User: The target is an iron-sulfur cluster biosynthesis protein from Pseudonocardiaceae.

Target sequence: MLTVTDAAAEAINALSEAEGKGENGGLRFAVHAESEEGATLAVSVAAEPTDGDEVVTGNQGAQVFLDPQAALYLSDKVLDVQPDEQGQLNFAVVDQG

Starting antibody Fv, numbered sequentially along each chain: VH: QVQLVQSGAEVKKPGASVKVSCKASGYNFTYLTIHWVRQAPGQRLEWMGWINILEDTTKYSQKFQGRVTITRDTSASTAYMELSSLRSEDTAVYYCAGNKPFSLSGAKFDYWGQGTLVTVSS VL: DIQMTQSPSTLSASVGDRVTITCRASQSISNNLAWYQQKPGKAPKLLIYDASTLQSGVPSRFSGSGSGTEFTLTISSLQPDDFATYYCQQSYSLPLTFGQGTKVEIK

Co-folded model of the target and the binder:
């Protein structure tokens, strides 16, 4: 199961409010494209899960919605945030080990 | 809203060091990134570097690399900038500044400390 | 480093005037540009970010435009509170760099 850090949970709630999705909104991952090199995930802010989504709950009621293939890919990952070159925190998917 | 309060003015001799503090309030300090920017009299603003509080990671302008150290104390909600080997041209107002956490915009400075005048004179 | 050049360096204007300040980048920065107002003895105040987005609480007489290498800050009807120095800042790459400033003075 995907693990969501406290920082990522706060970021999800901030983005959900900024996008007007309310307290029940969340960050949604779906497989966008697949190739021999791997899969690309699409990330969006959604007001509710799509049928078949796995729902992962972080602290503070933060929600992550995963389509079935994203759920498989992310099952051993951590959703965190990392600073970019400008110092801004962005979402990052990292290995647990 | 984030508020940044800096330590008071300092007078230093060439070759000394200065450490300016920047205390944050109004948001969880852990999720801030604090930038340091200075302004010499009559000159443009000059970016010095940043610290990300969560990861305790820093980036420095190459101009200041080797002389500047940016640190934080999470228990005090305070960031620090230390500039060593001071010269007369380091006389400036030093600001801490930051942007709204989790913004999708590039680096912009929503919040500014009041500034700290550092005077370097022989 | 990306050089930011403002024009004019000093501008004399009267209350009610339309004021235009230009900022040019030495390479394309897309829309990664912010505008600040600074009064003597005070920290800068953010006015515009992403080239054209008005910061919350900033009067609507301020507007920004441009992309790539050339950007404009416009004050549609100058008010007494608007006499200050204005700076542009790019956020496309490190180091973050500022223009030299444009001082808006009373005519």
């Amino acid at each position: 199961m995907l693990t969501v850090t406290d920082a990522a949970a706060e970021a999800i709630n901030a983005l959900s409010e900024a996008e007007g999705k309310g307290e029940n909104g969340g960050l949604r991952f779906a497989v966008h494209a697949e190739s021999e090199e791997g899969a690309t995930l699409a990330v969006s802010v959604a007001a509710e899960p799509t049928d078949g989504d796995e729902v992962v709950t972080g602290n503070q009621g933060a929600q992550v919605f995963l389509d079935p293939q994203a759920a498989l890919y992310l099952s051993d990952k951590v959703l965190d945030v990392q600073p970019d070159e400008q110092g801004q925190l962005n979402f990052a998917v990292v290995d647990q080990g | 809203q984030v508020q940044l309060v800096q330590s008071g003015a300092e007078v230093k001799k060439p070759g000394a060091s200065v450490k300016v503090s920047c205390k944050a309030s109004g948001y969880n300090f852990t999720y801030l990134t604090i930038h340091w920017v200075r302004q010499a009299p009559g000159q443009r603003l000059e970016w010095m570097g940043w610290i990300n509080i969560l990861e305790d990671t820093t980036k420095y302008s190459q101009k200041f690399q080797g002389r500047v150290t940016i640190t934080r104390d999470t228990s005090a909600s305070t960031a620090y900038m230390e500039l060593s080997s001071l010269r007369s041209e380091d006389t400036a107002v030093y600001y801490c500044a930051g942007n709204k956490p989790f913004s999708l915009s590039g680096a912009k400075f929503d919040y500014w400390g009041q500034g700290t005048l550092v005077t370097v004179s022989s | 480093d990306i050089q930011m050049t403002q024009s004019p360096s000093t501008l004399s204007a009267s209350v009610g005037d339309r004021v235009t300040i230009t900022c040019r980048a030495s390479q394309s920065i897309s829309n990664n540009l912010a505008w600040y107002q600074q009064k003597p003895g005070k920290a800068p105040k953010l006015l515009i970010y992403d080239a054209s987005t008005l910061q919350s609480g900033v009067p609507s007489r301020f507007s920004g435009s441009g992309s790539g290498t050339e950007f404009t800050l416009t004050i549609s009807s100058l008010q007494p509170d608007d006499f200050a120095t204005y700076y542009c800042q790019q956020s496309y790459s490190l180091p973050l760099t500022f223009g030299q400033g444009t001082k808006v003075e009373i005519k």

Advisor: Every structure and every gain or loss described here is computed, not measured.

User: Heavy Tyr31 packs on target Ala7 and Glu10, heavy Asn52 on Pro83, and light Tyr92 grazes Gln86. Do heavy Y31R and N52T with light Y92H reduce affinity?

Advisor: Yes, predicted affinity falls. The mutant has no reliable pose, and the three swaps cannot be judged separately.

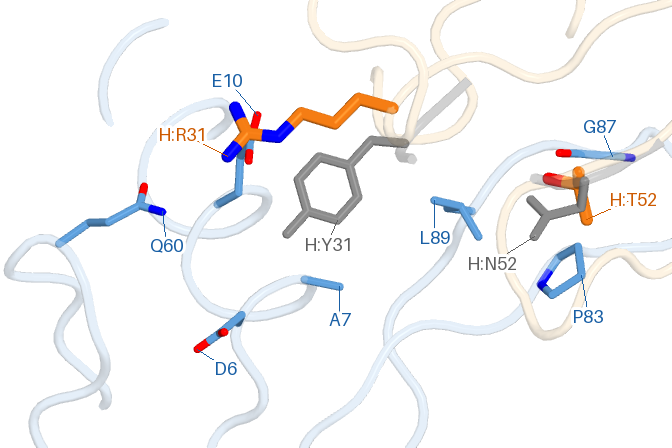
Heavy Y31R and N52T overlaid on the earlier pose near target Glu10 and Pro83, with old side chains gray, new ones orange and target residues blue. Only one of the repeated predictions is pictured each time, with dashes for its possible hydrogen bonds; the text goes by what most predictions agree on, which may be fewer bonds.

User: Heavy Thr33 packs on target Gly87 and hydrogen-bonds to its backbone. Give me a call on heavy T33V plus Y31F, which alters the Ala7 and Glu10 contact: keep, cut, or indifferent?

Advisor: Cut; modelled binding worsens, and placement is uncertain. Each swap removes a hydroxyl, but either could be responsible.

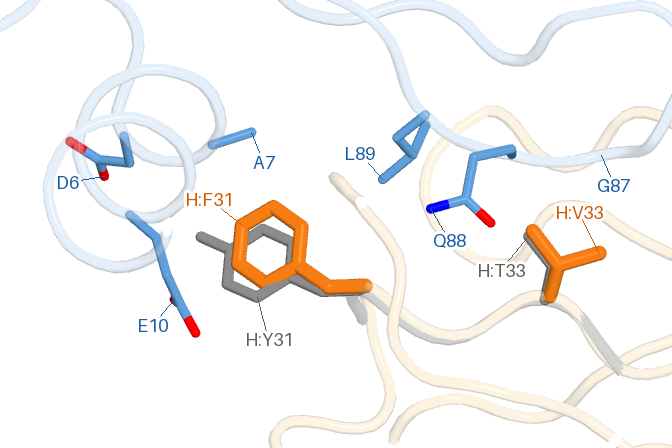
Heavy Y31F and T33V overlaid on the earlier pose near target Glu10 and Gly87.

User: Heavy Glu55 packs on target Pro83, near the like-charged Asp80. Does heavy E55L damage the interface?

Advisor: Yes, binding is expected to suffer, with no dependable pose. Removing a repulsion should help, so the contacts don't explain this.

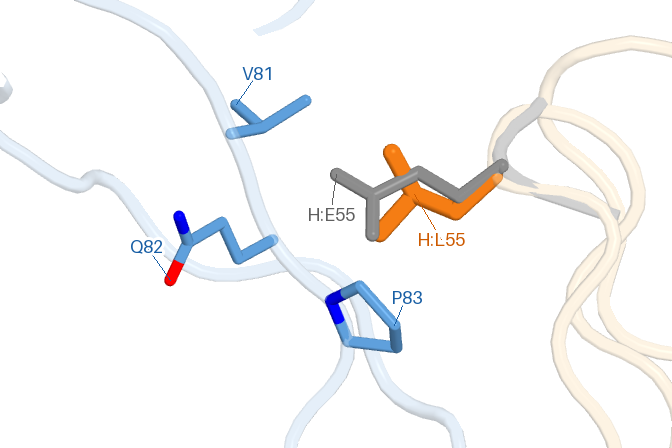
Heavy E55L overlaid on the earlier pose near target Pro83.

User: Heavy T33N and E55M alter those Gly87 and Pro83 contacts, and light L94Y replaces a leucine brushing target Glu85 and Gln86. Is that an upgrade?

Advisor: No, it's a predicted downgrade, too uncertain in position to reveal why. The starting sequence remains the working design.

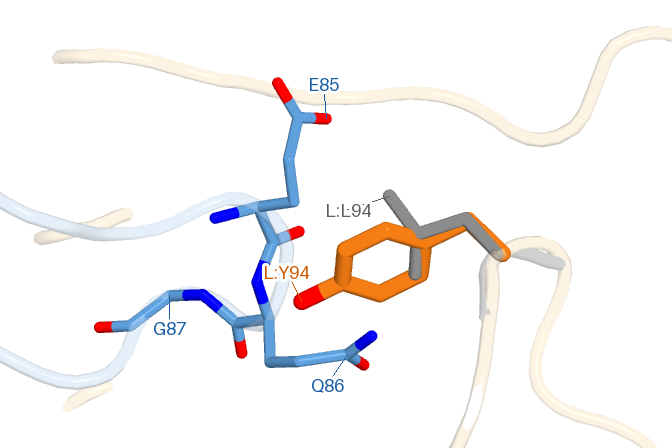
Light L94Y overlaid on the earlier pose near target Glu85 and Gln86.

User: In CDR-H3, heavy Lys100 and Pro101 make no lasting target contact. Is binding lost with heavy K100D and P101V?

Advisor: No, the predicted gain is large, and both swaps enter the working design. Heavy Asp100's backbone hydrogen-bonds to target Gln88, while heavy Val101 packs on Gln88 and Leu89 and bonds backbone to backbone with Leu89. Heavy Tyr31 and Phe102 also reach target Ala14, and heavy Leu104 reaches Leu27, though heavy Glu55 loosens from Pro83.

Replacing proline frees a backbone NH, which may help the loop pair with the target's strand. Aspartate's share of the gain is unknown.

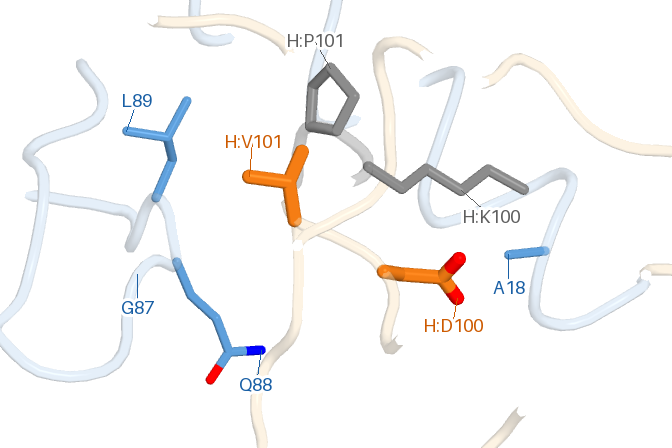
Heavy K100D and P101V near target Gln88 and Leu89.

User: Heavy His35 grazes target Gln86, heavy Ser103 skims Leu15 and Gln88 through Asn90, and heavy Leu104 packs on Leu15, Leu27, Val43, Ser44 and Phe91. Do heavy H35P, S103A and L104S reduce affinity?

Advisor: Yes, sharply in the prediction, and no clear pose emerges. Serine probably cannot fill leucine's largely hydrophobic patch, though proline could also distort the antibody.

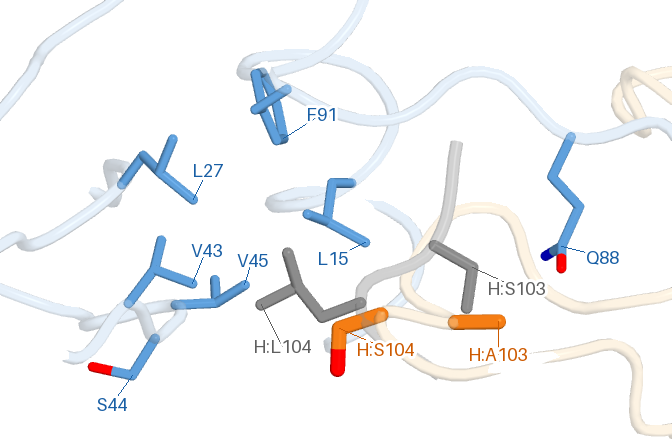
Heavy S103A and L104S overlaid on the earlier pose near target Leu15, Val43 and Phe91.

User: Heavy Ala107 packs on target Gln86, and its backbone bonds to Gln88. Light Leu94 packs on Glu85, and light Leu96 grazes Gln86. Keep or cut heavy A107I with light L94M and L96V?

Advisor: Cut; computed binding is much worse. Heavy Ile107 only packs on Gln88, light Met94 just brushes Gln86, and light Val96 loses contact. The looser hold on the target's Glu85–Gln86 loop may be the cost.

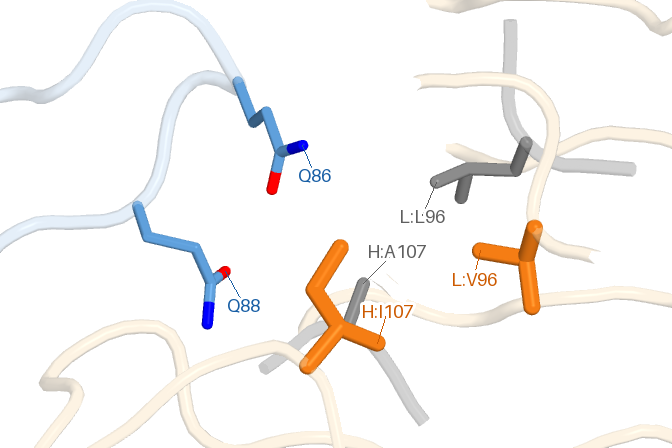
Heavy A107I and light L96V near target Gln86 and Gln88.

User: Heavy Glu55 now only skims target Pro83 and Leu89. Does heavy E55L damage this interface?

Advisor: Yes, predicted binding suffers badly, with no trustworthy pose. Leucine loses in both backgrounds, for reasons these faint contacts don't show.

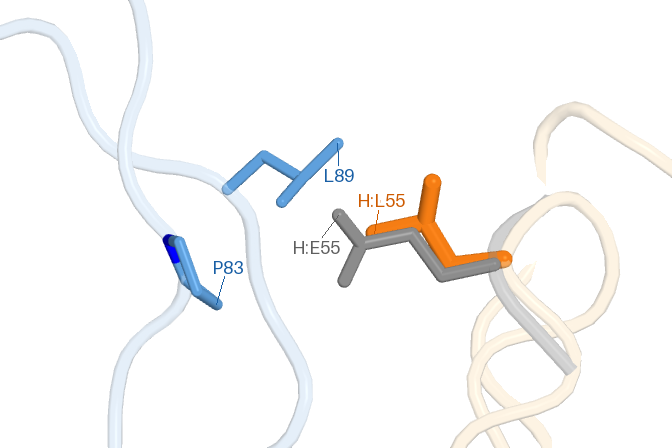
Heavy E55L overlaid on the earlier pose near target Pro83 and Leu89.

User: Heavy Leu54 grazes target Leu89, and heavy Asp100's backbone bonds to Gln88. Are heavy L54T and D100S an upgrade?

Advisor: No, a steep modelled downgrade, without a settled pose. Serine could make the same backbone bond, so the cause is unclear.

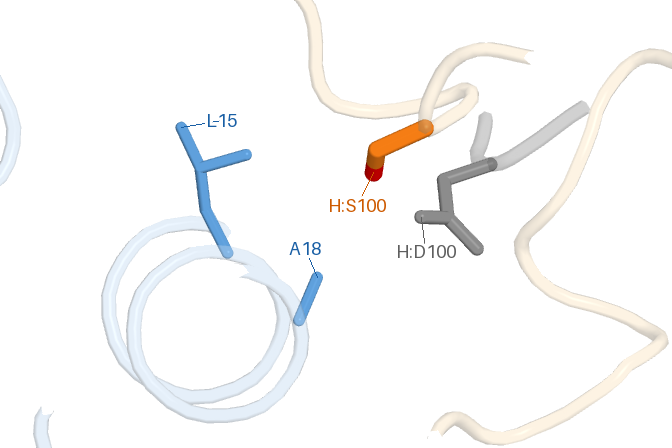
Heavy D100S near target Leu15 and Ala18.

User: Heavy Ser103 and Ser105 both lightly touch target Gln88. Is binding lost with heavy S103N and S105E?

Advisor: Yes, predicted binding declines greatly, and placement is unreliable. Larger side chains may crowd the loop, or the target's nearby acids may repel glutamate.

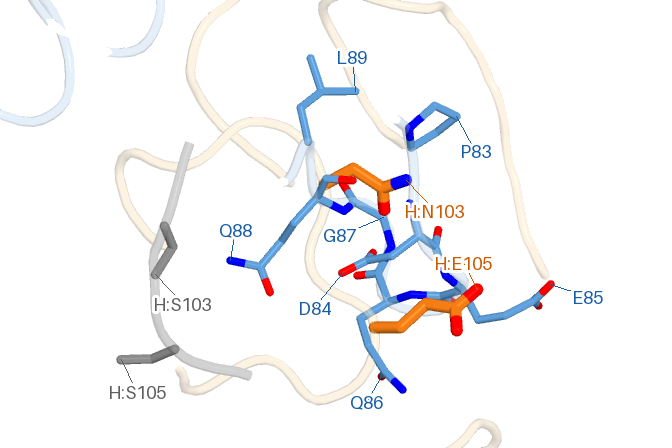
Heavy S103N and S105E overlaid on the earlier pose near target Asp84, Glu85 and Gln88.

User: Heavy Trp50 packs along target Glu85, Gln86 and Gly87 and hydrogen-bonds to Glu85's backbone. Does heavy W50M reduce affinity?

Advisor: Yes, computed affinity plunges, leaving no convincing pose. Methionine lacks both the broad ring and its NH donor, so this lone swap suggests tryptophan anchors the target loop.

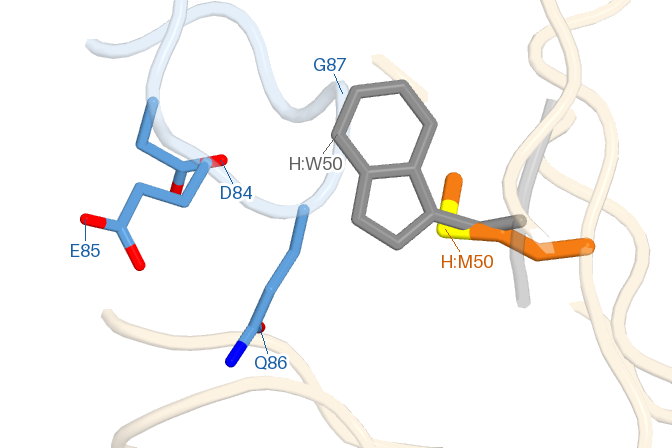
Heavy W50M near target Glu85, Gln86 and Gly87.

User: Heavy Leu54 skims target Leu89, heavy Ala107 holds Gln86 and Gln88, and light Leu94 rests on Glu85. What's your call on heavy L54V and A107P with light L94I?

Advisor: Cut; predicted binding worsens greatly. Heavy Val54 still skims Leu89, and heavy Pro107 packs on both glutamines without the backbone bond. Light Ile94 shifts to Gln86, which light Tyr92's backbone now bonds. These modest changes don't explain so large a drop.

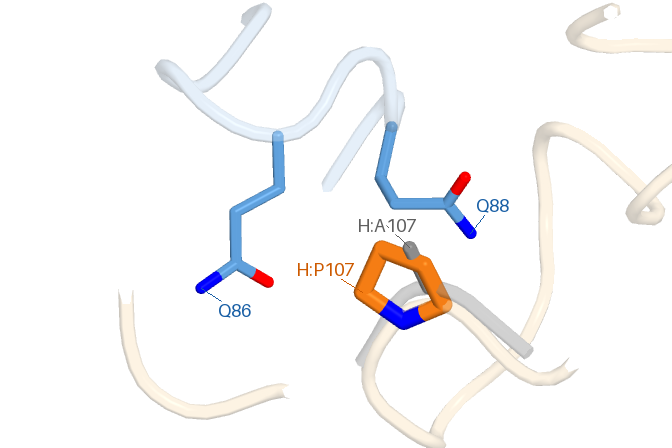
Heavy A107P near target Gln86 and Gln88.

User: Does heavy L54K alone, replacing that faint contact with target Leu89, damage the interface?

Advisor: No, it is expected to benefit binding, and it joins the working design. Heavy Lys54 forms a salt bridge with target Glu10 and packs on Leu89, while heavy Ala107's backbone bonds to Gln86. Lysine probably fits because its carbon chain lies against the leucine while its charged tip reaches the helix's acid.

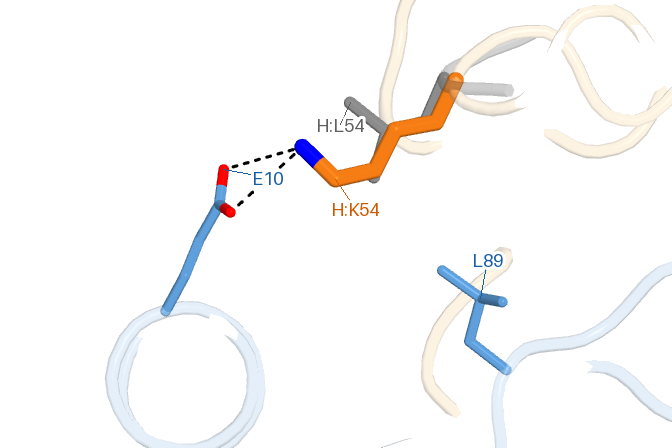
Heavy L54K near target Glu10 and Leu89.

User: Heavy Lys54 bridges to target Glu10, and heavy Val101 lies against Gln88 and Leu89. Are heavy K54Y and V101Q an upgrade over the working design?

Advisor: No, a major predicted downgrade, with no firm pose. Tyrosine cannot form the salt bridge, and glutamine may suit Leu89 less than valine does. Either could matter.

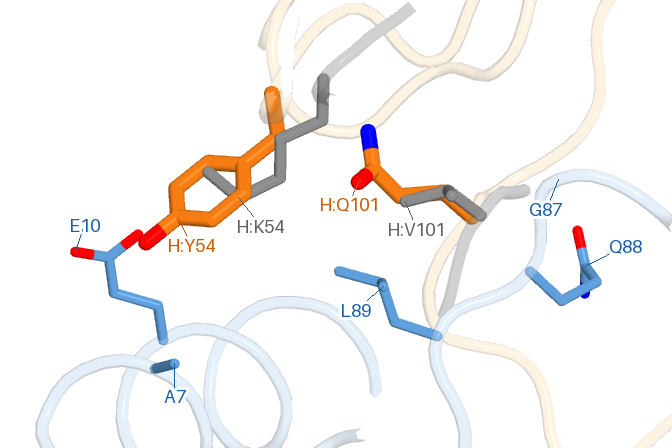
Heavy K54Y and V101Q near target Glu10, Gln88 and Leu89.

User: Heavy Trp50 covers target Glu85 through Gly87, heavy Leu104 meets Leu15, Val43, Ser44 and Phe91, and heavy Ala107 holds Gln86. Is binding lost with heavy W50I, L104V and A107E?

Advisor: Yes, modelled binding falls steeply, and the pose is unresolved. Losing tryptophan might be enough, given heavy W50M, so the other swaps are hard to judge.

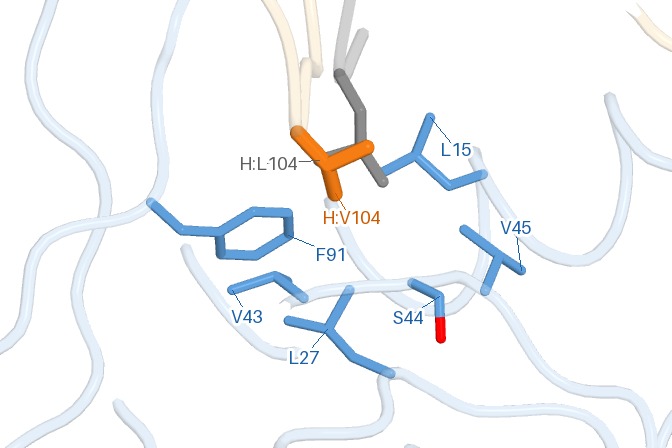
Heavy L104V near target Leu15, Val43 and Phe91.

User: Heavy Thr33 bonds to target Gly87's backbone, heavy Ala107 bonds to and packs on Gln86, and light Leu96 has no stable contact. Do heavy T33V and A107V with light L96Y reduce affinity?

Advisor: No, they raise predicted affinity, and all three enter the working design. Heavy Val33 only brushes Gln86 through Gln88, heavy Val107 packs on both glutamines, and light Tyr96 packs on and hydrogen-bonds to Gln86. Heavy Asn99 and the heavy Val101 backbone gain bonds to Gln88.

A closer fit around the glutamines may outweigh the two lost bonds, though no swap is isolated. Heavy T33V also appeared in a losing mutant, so its effect may depend on context.

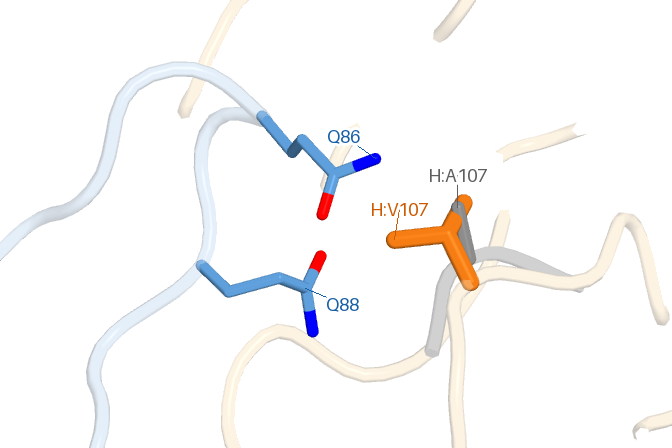
Heavy A107V near target Gln86 and Gln88.

User: Heavy Asn99 hydrogen-bonds to target Gln88, and light Ser91's backbone to Gln86. Keep or cut heavy N99T with light S91R?

Advisor: Cut; expected binding is far weaker, with no credible pose. Threonine may fall short of Gln88, or arginine may crowd Gln86.

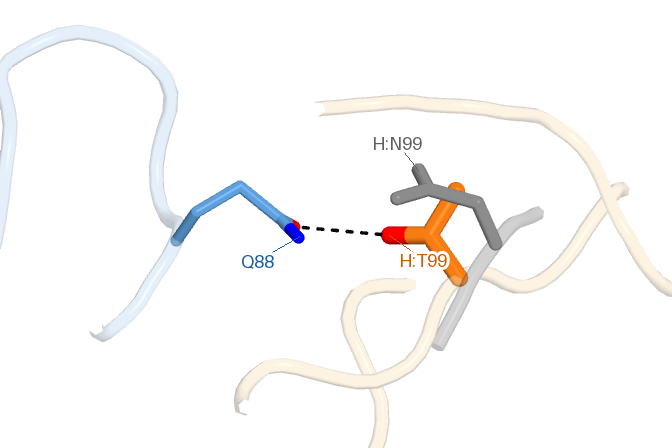
Heavy N99T near target Gln88.

User: Heavy Ser103 grazes target Leu15, Gln88 and Asn90, and heavy Leu104 fills the patch around Val43 and Phe91. Do heavy S103V and L104Q damage the interface?

Advisor: Yes, predicted binding suffers heavily. Heavy Val103's backbone bonds to Gln88, and heavy Gln104 bonds to Leu89's backbone, but of leucine's packing partners only Phe91 remains. Light Tyr96 loses its Gln86 bond as light Tyr92's backbone gains one. The new hydrogen bonds probably cannot repay the lost hydrophobic packing.

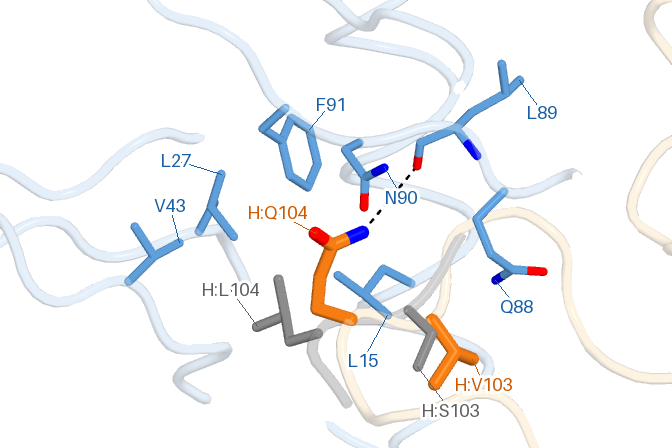
Heavy S103V and L104Q near target Leu15, Leu89 and Phe91.

User: Which design is best overall?

Advisor: The one carrying heavy T33V, L54K, K100D, P101V and A107V with light L96Y. It is predicted to bind far better than the start, with a confidently modelled interface.

Final sequence: VH: QVQLVQSGAEVKKPGASVKVSCKASGYNFTYLVIHWVRQAPGQRLEWMGWINIKEDTTKYSQKFQGRVTITRDTSASTAYMELSSLRSEDTAVYYCAGNDVFSLSGVKFDYWGQGTLVTVSS VL: DIQMTQSPSTLSASVGDRVTITCRASQSISNNLAWYQQKPGKAPKLLIYDASTLQSGVPSRFSGSGSGTEFTLTISSLQPDDFATYYCQQSYSLPYTFGQGTKVEIK

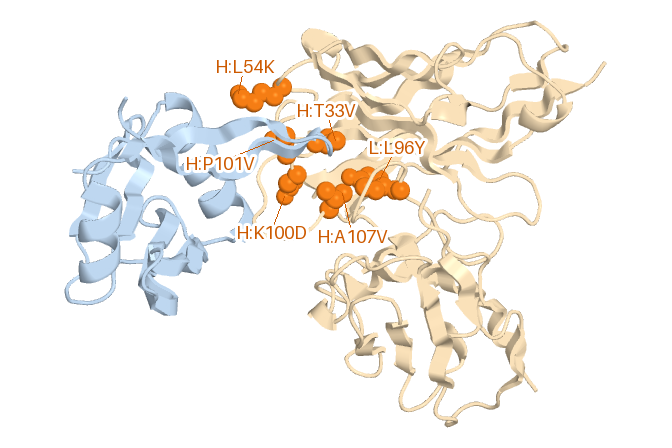
The final complex, with the target pale blue, the binder pale orange and the changed side chains as orange spheres.

User: What does this target want from a binder?

Advisor: The predictions favor a close hold on target Glu85 through Leu89. That means tryptophan at heavy 50 against the loop, and valine at heavy 101 with its backbone paired to Leu89. Target Gln86 and Gln88 take hydrogen bonds from light Tyr96, heavy Asn99 and the backbones of light Ser91 and heavy Asp100 and Val101, with heavy Val107 packed against both.

They also favor hydrophobic side chains at heavy Phe102, against target Ala11, Ala14 and Leu89, and heavy Leu104, against Leu15, Val43 and Phe91. Target Glu10 suits a positive charge at heavy 54 and a hydrogen bond from heavy Tyr31.

The clearest swaps to avoid are heavy W50M and E55L, each predicted to weaken binding alone. Smaller or polar residues at heavy 104 and larger ones at heavy 103 and 105 also look unfavorable, though that evidence comes only from combined swaps.